Q: A methionine on one of the target's strands sits between the binder's first strand and its last helix. The target is the copper chaperone PCu(A)C from Advenella, and the binder is a 66-residue minibinder.

Target sequence: MKKSIIAVSLGLSAVLMSGAYAQHGHNQGHAINFEVTAEKGTNNVSIDKCWIRLMPSVTPSGGFFEIKNNDSTQIAVIKAIETDAFEETMLHRSYMKDGQSGMEMVPEVIVKAGETLHFAPGGFHVMLEKPVSGLKAGDKIQARFVLGTEDKVPVTCELKPVNARSFDH

Starting binder: MSTVRSEKRGDDYYIYYGDSELRFSKEAIEFFREIKDPDALQQILEPFKDNEDLRKMLFFLFNVIL

Predicted structure:
């Protein structure tokens, strides 16, 4: 059997390109949410299918979920996700433009009235860093979704193996 | 602030962040897609652990590309 480590070493290379894009206007085009909304939004939300791809500590873990805005007129605003299982979390979004994919940190996520937003690989996601010791795939952890109203919605999230691609595995 | 971005050139994937660039062959992508052993993955990624740019680029690989 060919060693998987050898295949990775053969295909992985790092090239440091000093200053190649130190100054670029595409941050403006991809940082659409760097200005936060003044609206607090609704607290009438349902959050389901929360899972975290638990990565070894050398790389951040990814978090995903579905959120439905049950209000017929107001937006819902997610400002942050908190948990005792990871010291740091960040909201991100992904995009595809002109054959290139990318991701960027966003200060908040907005869900339109009556809509369901999926945090999934290739879309919106949570970056989670600095896991506490002892976390294992299959564990359940408690998260708190901080809304624009400042309400914290408690959600149980499932830790998934490194090869997970969805909540259902 | 810089963003993480990628493009495919032929069968290779290139990931960019700040001044850093990583190249992954098609074979490397398939390997990372199929790996199940977290201890093996830890060992493979260990050389990158202390570089914050590479950590963000690896996160992008696992959560956006894969």
């Amino acid at each position: 059997m060919k060693k998987s480590i050898i295949a990775v070493s053969l295909g992985l290379s790092a090239v440091l390109m000093s200053g190649a894009y130190a100054q670029h206007g595409h941050n403006q085009g991809h940082a659409i949410n760097f200005e936060v909304t003044a609206e607090k939004g609704t607290n009438n939300v349902s959050i389901d299918k929360c899972w975290i791809r638990l990565m070894p500590s050398v790389t951040p873990s990814g978090g995903f979920f579905e959120i439905k805005n049950n209000d017929s007129t107001q937006i819902a605003v997610i400002k942050a996700i908190e948990t005792d299982a990871f010291e740091e979390t960040m909201l991100h979004r992904s995009y595809m433009k002109d054959g290139q994919s990318g991701m960027e940190m966003v200060p908040e996520v907005i869900v339109k009235a009556g809509e369901t937003l999926h945090f999934a690989p290739g879309g919106f996601h949570v970056m989670l860093e600095k896991p506490v010791s002892g976390l294992k795939a299959g564990d359940k952890i408690q998260a708190r979704f901080v809304l624009g109203t400042e309400d914290k919605v408690p959600v149980t999230c499932e830790l998934k193996p490194v090869n997970a691609r969805s909540f259902d595995h | 602030m810089s963003t993480v971005r990628s493009e495919k050139r032929g069968d290779d994937y290139y990931i960019y962040y700040g001044d850093s660039e990583l190249r992954f062959s098609k074979e490397a992508i398939e390997f990372f897609r199929e790996i199940k052993d977290p201890d093996a993955l830890q060992q493979i990624l260990e050389p990158f652990k202390d570089n914050e740019d590479l950590r963000k680029m690896l996160f992008f690989l696992f959560n956006v590309i894969l």

How much is known about this pair?

A: All structures and binding outcomes here are computed, and none has been tested by experiment. That methionine is the target's Met103, touched by binder Val4, Phe59, Phe60 and Val64. Each trial makes a substitution in the baseline, the best design so far.

Q: Binder Phe62, in the last helix, rests on target Met55 and hydrogen-bonds through its backbone to target Arg53. Does F62Y push affinity up or down?

A: Up, in the prediction, so it enters the baseline. Tyrosine keeps the same contacts, and binder Asn63 now packs on target His125. The added hydroxyl has no evident partner, so the cause is uncertain.

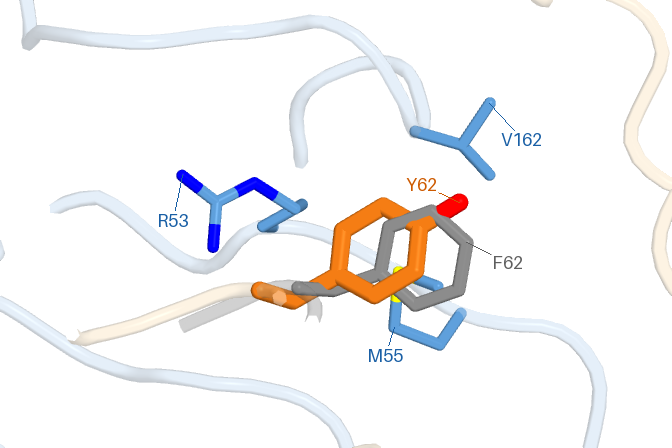
F62Y near target Arg53, Met55 and Val162, with the old side chain gray, the new one orange and target residues blue. Each close-up shows one of several predicted models, with close polar atoms joined by dashes; some don't hold up in repeat predictions, and the text doesn't count them.

Q: Binder Val64 packs against target Ser94 and Met103. Does the binder bind better with V64D?

A: No, it is predicted to bind worse. Aspartate hydrogen-bonds to Ser94 but gives up the packing, and binder Asn63 loses its bond to target Arg53. A charge probably sits poorly beside methionine.

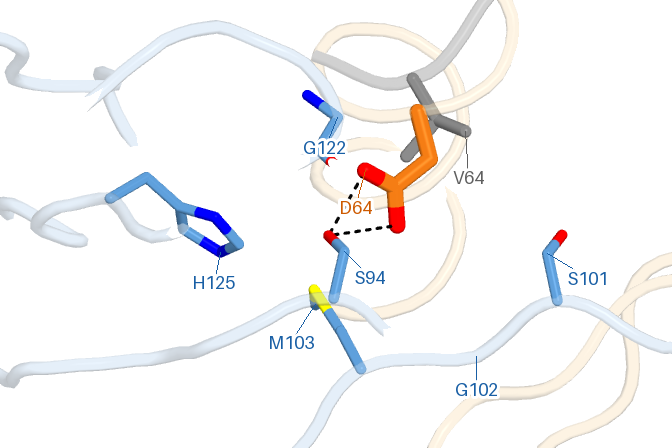
V64D with target Ser94, Met103 and His125.

Q: Binder Asn63 hydrogen-bonds to target Arg53, pairs backbones with Gly122 and touches His125. Is N63V a gain or a loss?

A: Seemingly a wash in the models, so the baseline stays. Valine drops the hydrogen bonds but lies against target Phe64 and His125. Nonpolar contact may make up the difference.

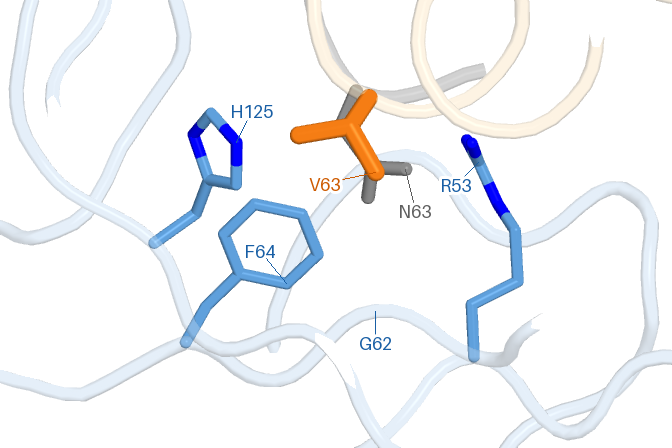
N63V with target Arg53, Phe64 and His125.

Q: Binder Arg55, in the last helix, forms a salt bridge with target Glu129, hydrogen-bonds to the backbone of Ser57 and Val58, and leans on Pro60. What affinity change is expected for R55L?

A: A large predicted decrease. Leucine touches only Val58, and the binder shifts. It can neither pair with a charge nor donate side-chain hydrogen bonds, so an anchor is probably lost.

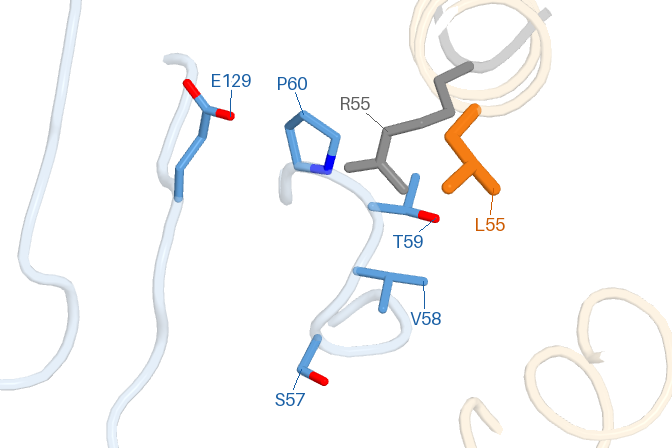
R55L with target Ser57, Val58, Pro60 and Glu129.

Q: Binder Asp19, in a loop, only grazes target Lys3, Ser4 and Ala22. Which way does D19Y move affinity?

A: Neither way, the predictions suggest. Tyrosine meets target His24 and the pose changes, but this peripheral contact seems to add little.

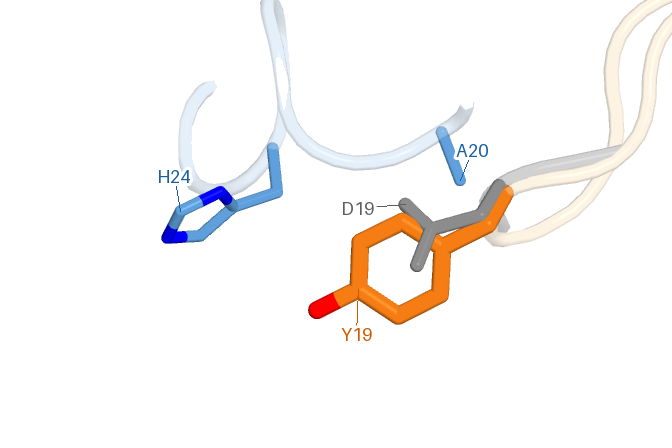
D19Y with target Ala20 and His24, the old binder overlaid on the new pose.

Q: Leu66, at the binder's end, makes a backbone hydrogen bond to target Arg165. Is binding better with L66M?

A: No, it is modelled as about the same. Methionine finds no lasting contact, and the binder moves. The lost terminal bond apparently matters little.

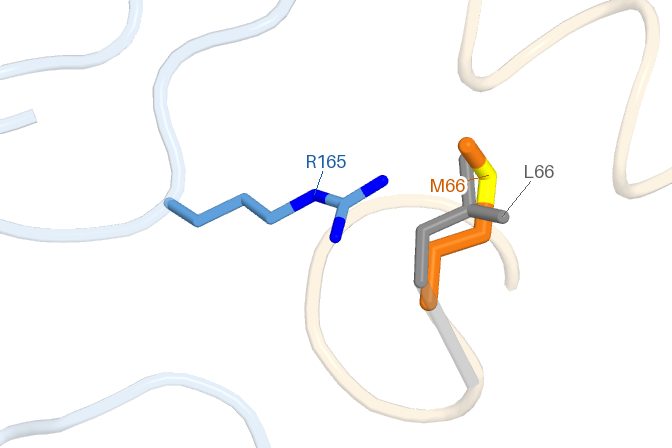
L66M beside target Arg165.

Q: Back at binder Asp19, with its faint contacts near the target's N-terminus, is D19W a gain or a loss?

A: Seemingly neither, as computed. Tryptophan just brushes target Tyr21 and Ala22. Like tyrosine, it seems to find no pocket that rewards a ring.

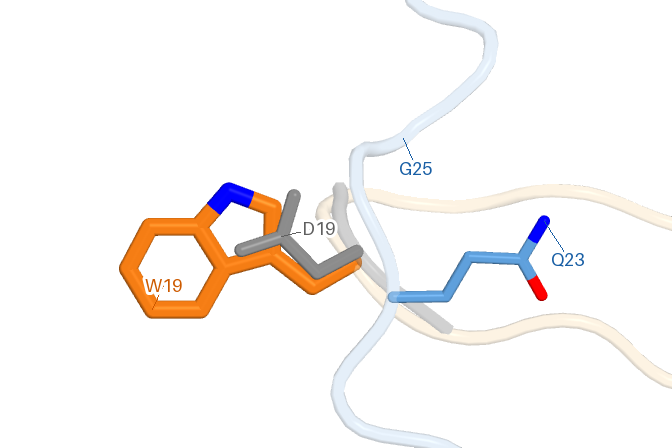
D19W with target Gln23 and Gly25, the old binder overlaid on the new pose.

Q: Binder Leu22, on the third strand, hardly reaches target Val8. What is the expected change for L22I?

A: A predicted increase, and it joins F62Y in the baseline. Isoleucine packs on target Leu12 and Ala14, the pose shifts, and binder Gln42 gains a hydrogen bond to target Ser57. Beta-branched residues suit strands, which may contribute alongside the new hydrophobic contact.

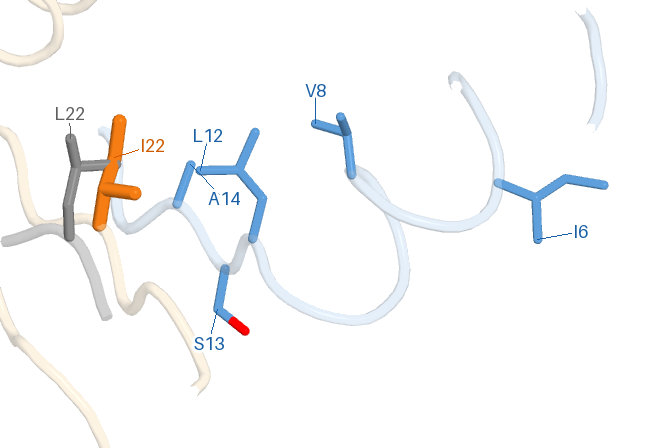
L22I with target Val8, Leu12 and Ala14.

Q: Binder Arg33, in the first helix, lies against target Arg165, placing like charges together. Does R33Y send affinity up or down?

A: Neither direction, by the models. Tyrosine removes the charge, keeps the packing and bonds to Arg165 through its backbone. However, the binder shifts and loses contact with target Leu12, Val15 and Met17, perhaps cancelling any benefit.

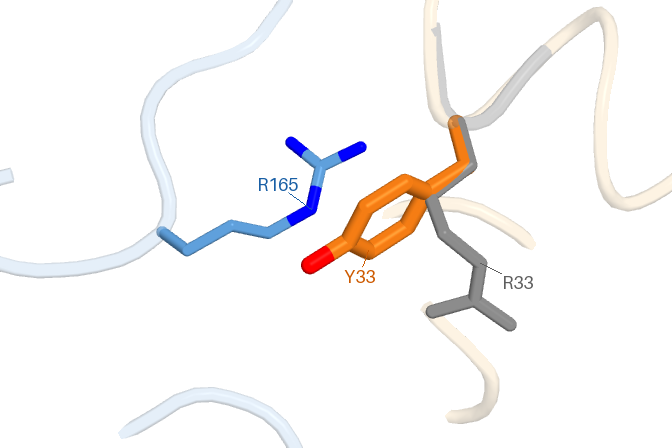
R33Y beside target Arg165, the old binder overlaid on the new pose.

Q: Binder Val64 still rests on target Ser94 and Met103. Does V64N improve binding?

A: No, predicted binding is worse. Asparagine, like aspartate, trades the packing for a hydrogen bond to Ser94. Since it is neutral, the likely problem with both is lost nonpolar contact rather than charge alone.

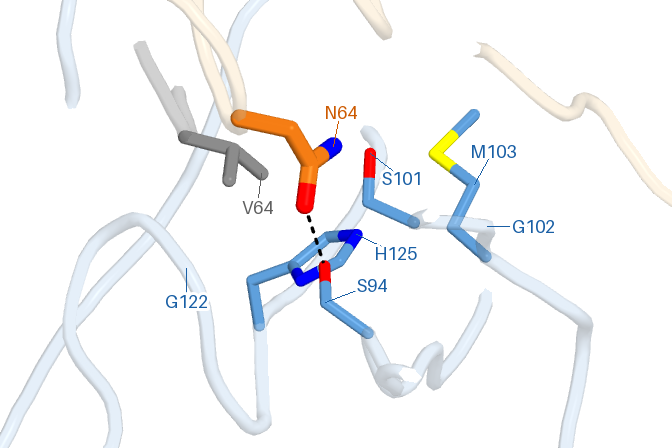
V64N with target Ser94, Met103 and His125.

Q: Binder Phe60 covers target Ser101, Gly102 and Met103. Would F60Y count as a gain or a loss?

A: A wash, as predicted. Tyrosine keeps that packing and hydrogen-bonds to the backbone of Ser101 and Gly102. The pose changes and contacts with the target's N-terminal stretch disappear, which may offset those bonds.

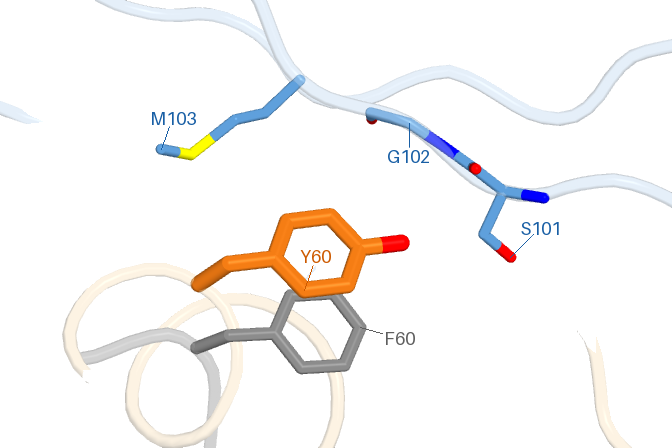
F60Y with target Ser101, Gly102 and Met103.

Q: Binder Lys56, in the last helix, packs on target Met103 and Met127. What change is expected from K56L?

A: An increase in predicted affinity, so it is carried forward. Leucine only skims those methionines, and some contacts with the target's N-terminal stretch vanish, so the contacts don't explain the gain. Removing a charge from nonpolar surroundings might help.

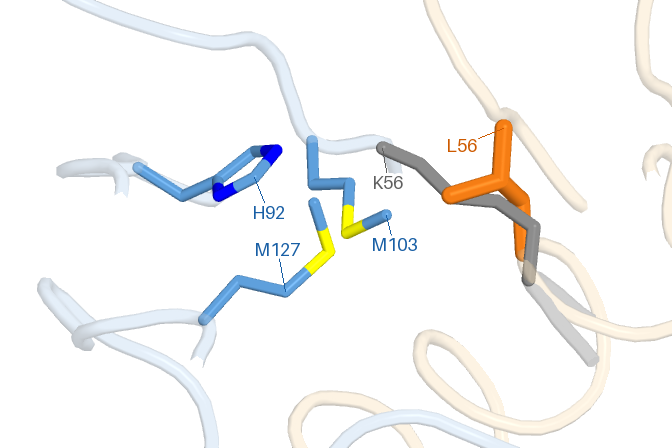
K56L with target His92, Met103 and Met127.

Q: Returning to binder Phe60, over target Ser101, Gly102 and Met103, does F60W raise or lower affinity?

A: It lowers predicted affinity sharply. Tryptophan touches the same residues, but the binder shifts and its Val64 comes away from target Ser94 and Met103. The site seems to fit the single ring of phenylalanine or tyrosine, while the larger indole displaces a neighbour.

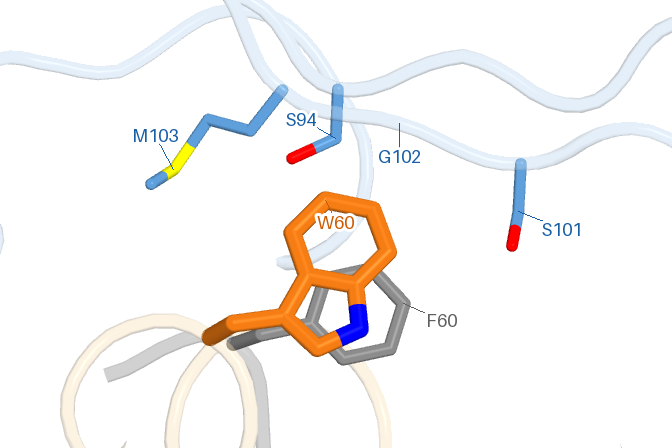
F60W with target Ser94, Ser101, Gly102 and Met103.

Q: With K56L in the baseline, binder Val64 still contacts target Ser94 and Met103. Is binding better with V64N in this setting?

A: No, it is again modelled as worse. Asparagine bonds to Ser94 in place of the packing, and binder Asn63 leaves target Arg53 and Phe64 while bonding to Ser94 and His125. A polar group here seems to disturb the adjoining contacts too.

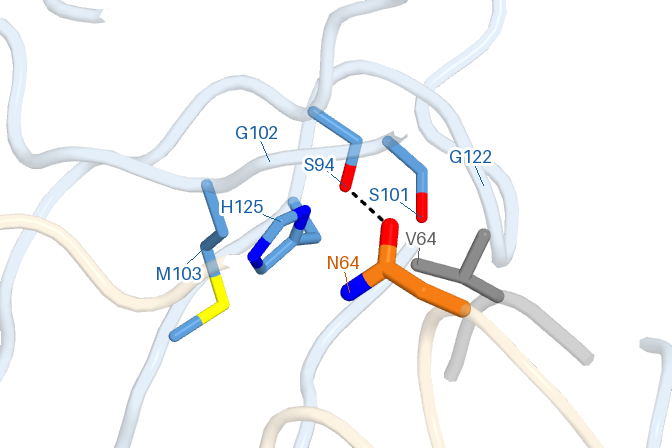
V64N on the baseline containing K56L, with target Ser94, Met103 and His125.

Q: Binder Asn63 now hydrogen-bonds to target Arg53 and Gly122 and packs on Phe64 and His125. Is N63A a gain or a loss?

A: A loss, according to the models. Alanine retains the Gly122 backbone bond and the His125 contact but reaches neither Arg53 nor Phe64. Valine was tolerated on an earlier baseline, so the position may need either hydrogen bonding or enough bulk.

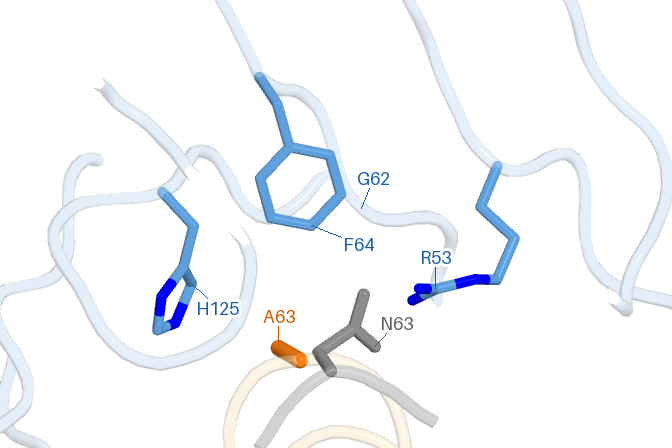
N63A with target Arg53, Phe64 and His125.

Q: Binder Gln42, in the second helix, packs on target Pro56 and hydrogen-bonds to Ser57 and the backbone of Val58. What affinity change is expected for Q42A?

A: A predicted decrease. Alanine keeps only the Pro56 contact, and binder Arg55 and Phe59 also lose hydrogen bonds to that target loop. Glutamine probably steadies the loop for its neighbours.

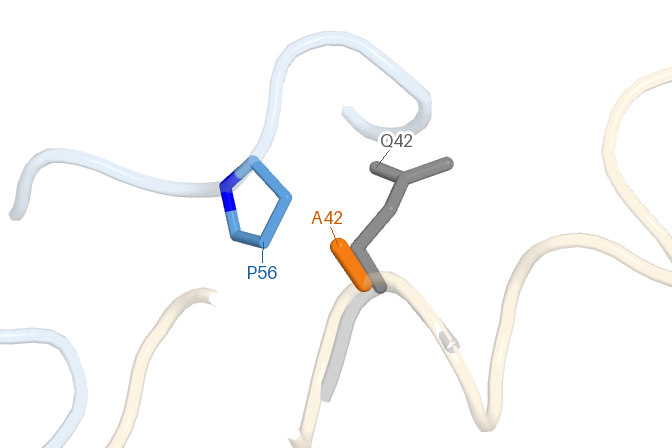
Q42A beside target Pro56, the old binder overlaid on the new pose.

Q: Which design comes out best overall?

A: The one carrying L22I/K56L/F62Y. It is predicted to bind far better than the start, and its interface is modelled with confidence.

Final binder: MSTVRSEKRGDDYYIYYGDSEIRFSKEAIEFFREIKDPDALQQILEPFKDNEDLRLMLFFLYNVIL

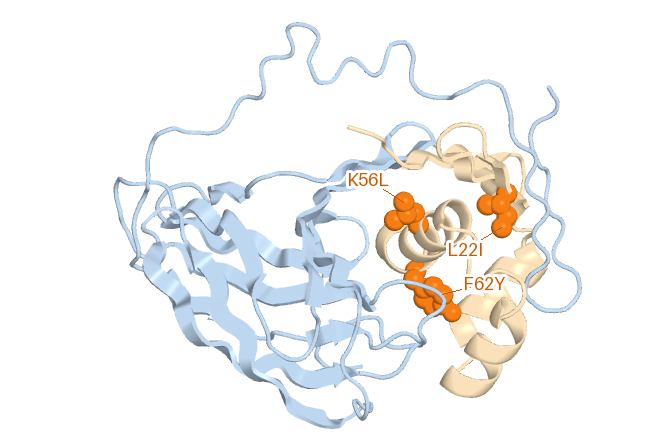
The final complex, with the target pale blue, the binder pale orange and side chains that differ from the start as orange spheres.

Q: What does this target want from a binder?

A: The predictions favor nonpolar cover around target Met103: valine at binder position 64, a single aromatic ring at 60, and leucine over lysine at 56. Binder Phe59 also packs there, while Val4 and Ser6 pair backbones with target Met103 and Ser101, though none of these was varied.

Along the target loop from Pro56 to Pro60, they favor long hydrogen-bonding side chains: binder Gln42, and Arg55 with its salt bridge to target Glu129. Elsewhere on the binder, they prefer tyrosine at 62, asparagine or valine at 63, and isoleucine at 22, although that residue's target partners vary between models.

The substitutions tried at binder positions 19, 33 and 66 make little predicted difference. The models argue against aspartate or asparagine at 64, tryptophan at 60, leucine at 55, and trimming 42 or 63 to alanine.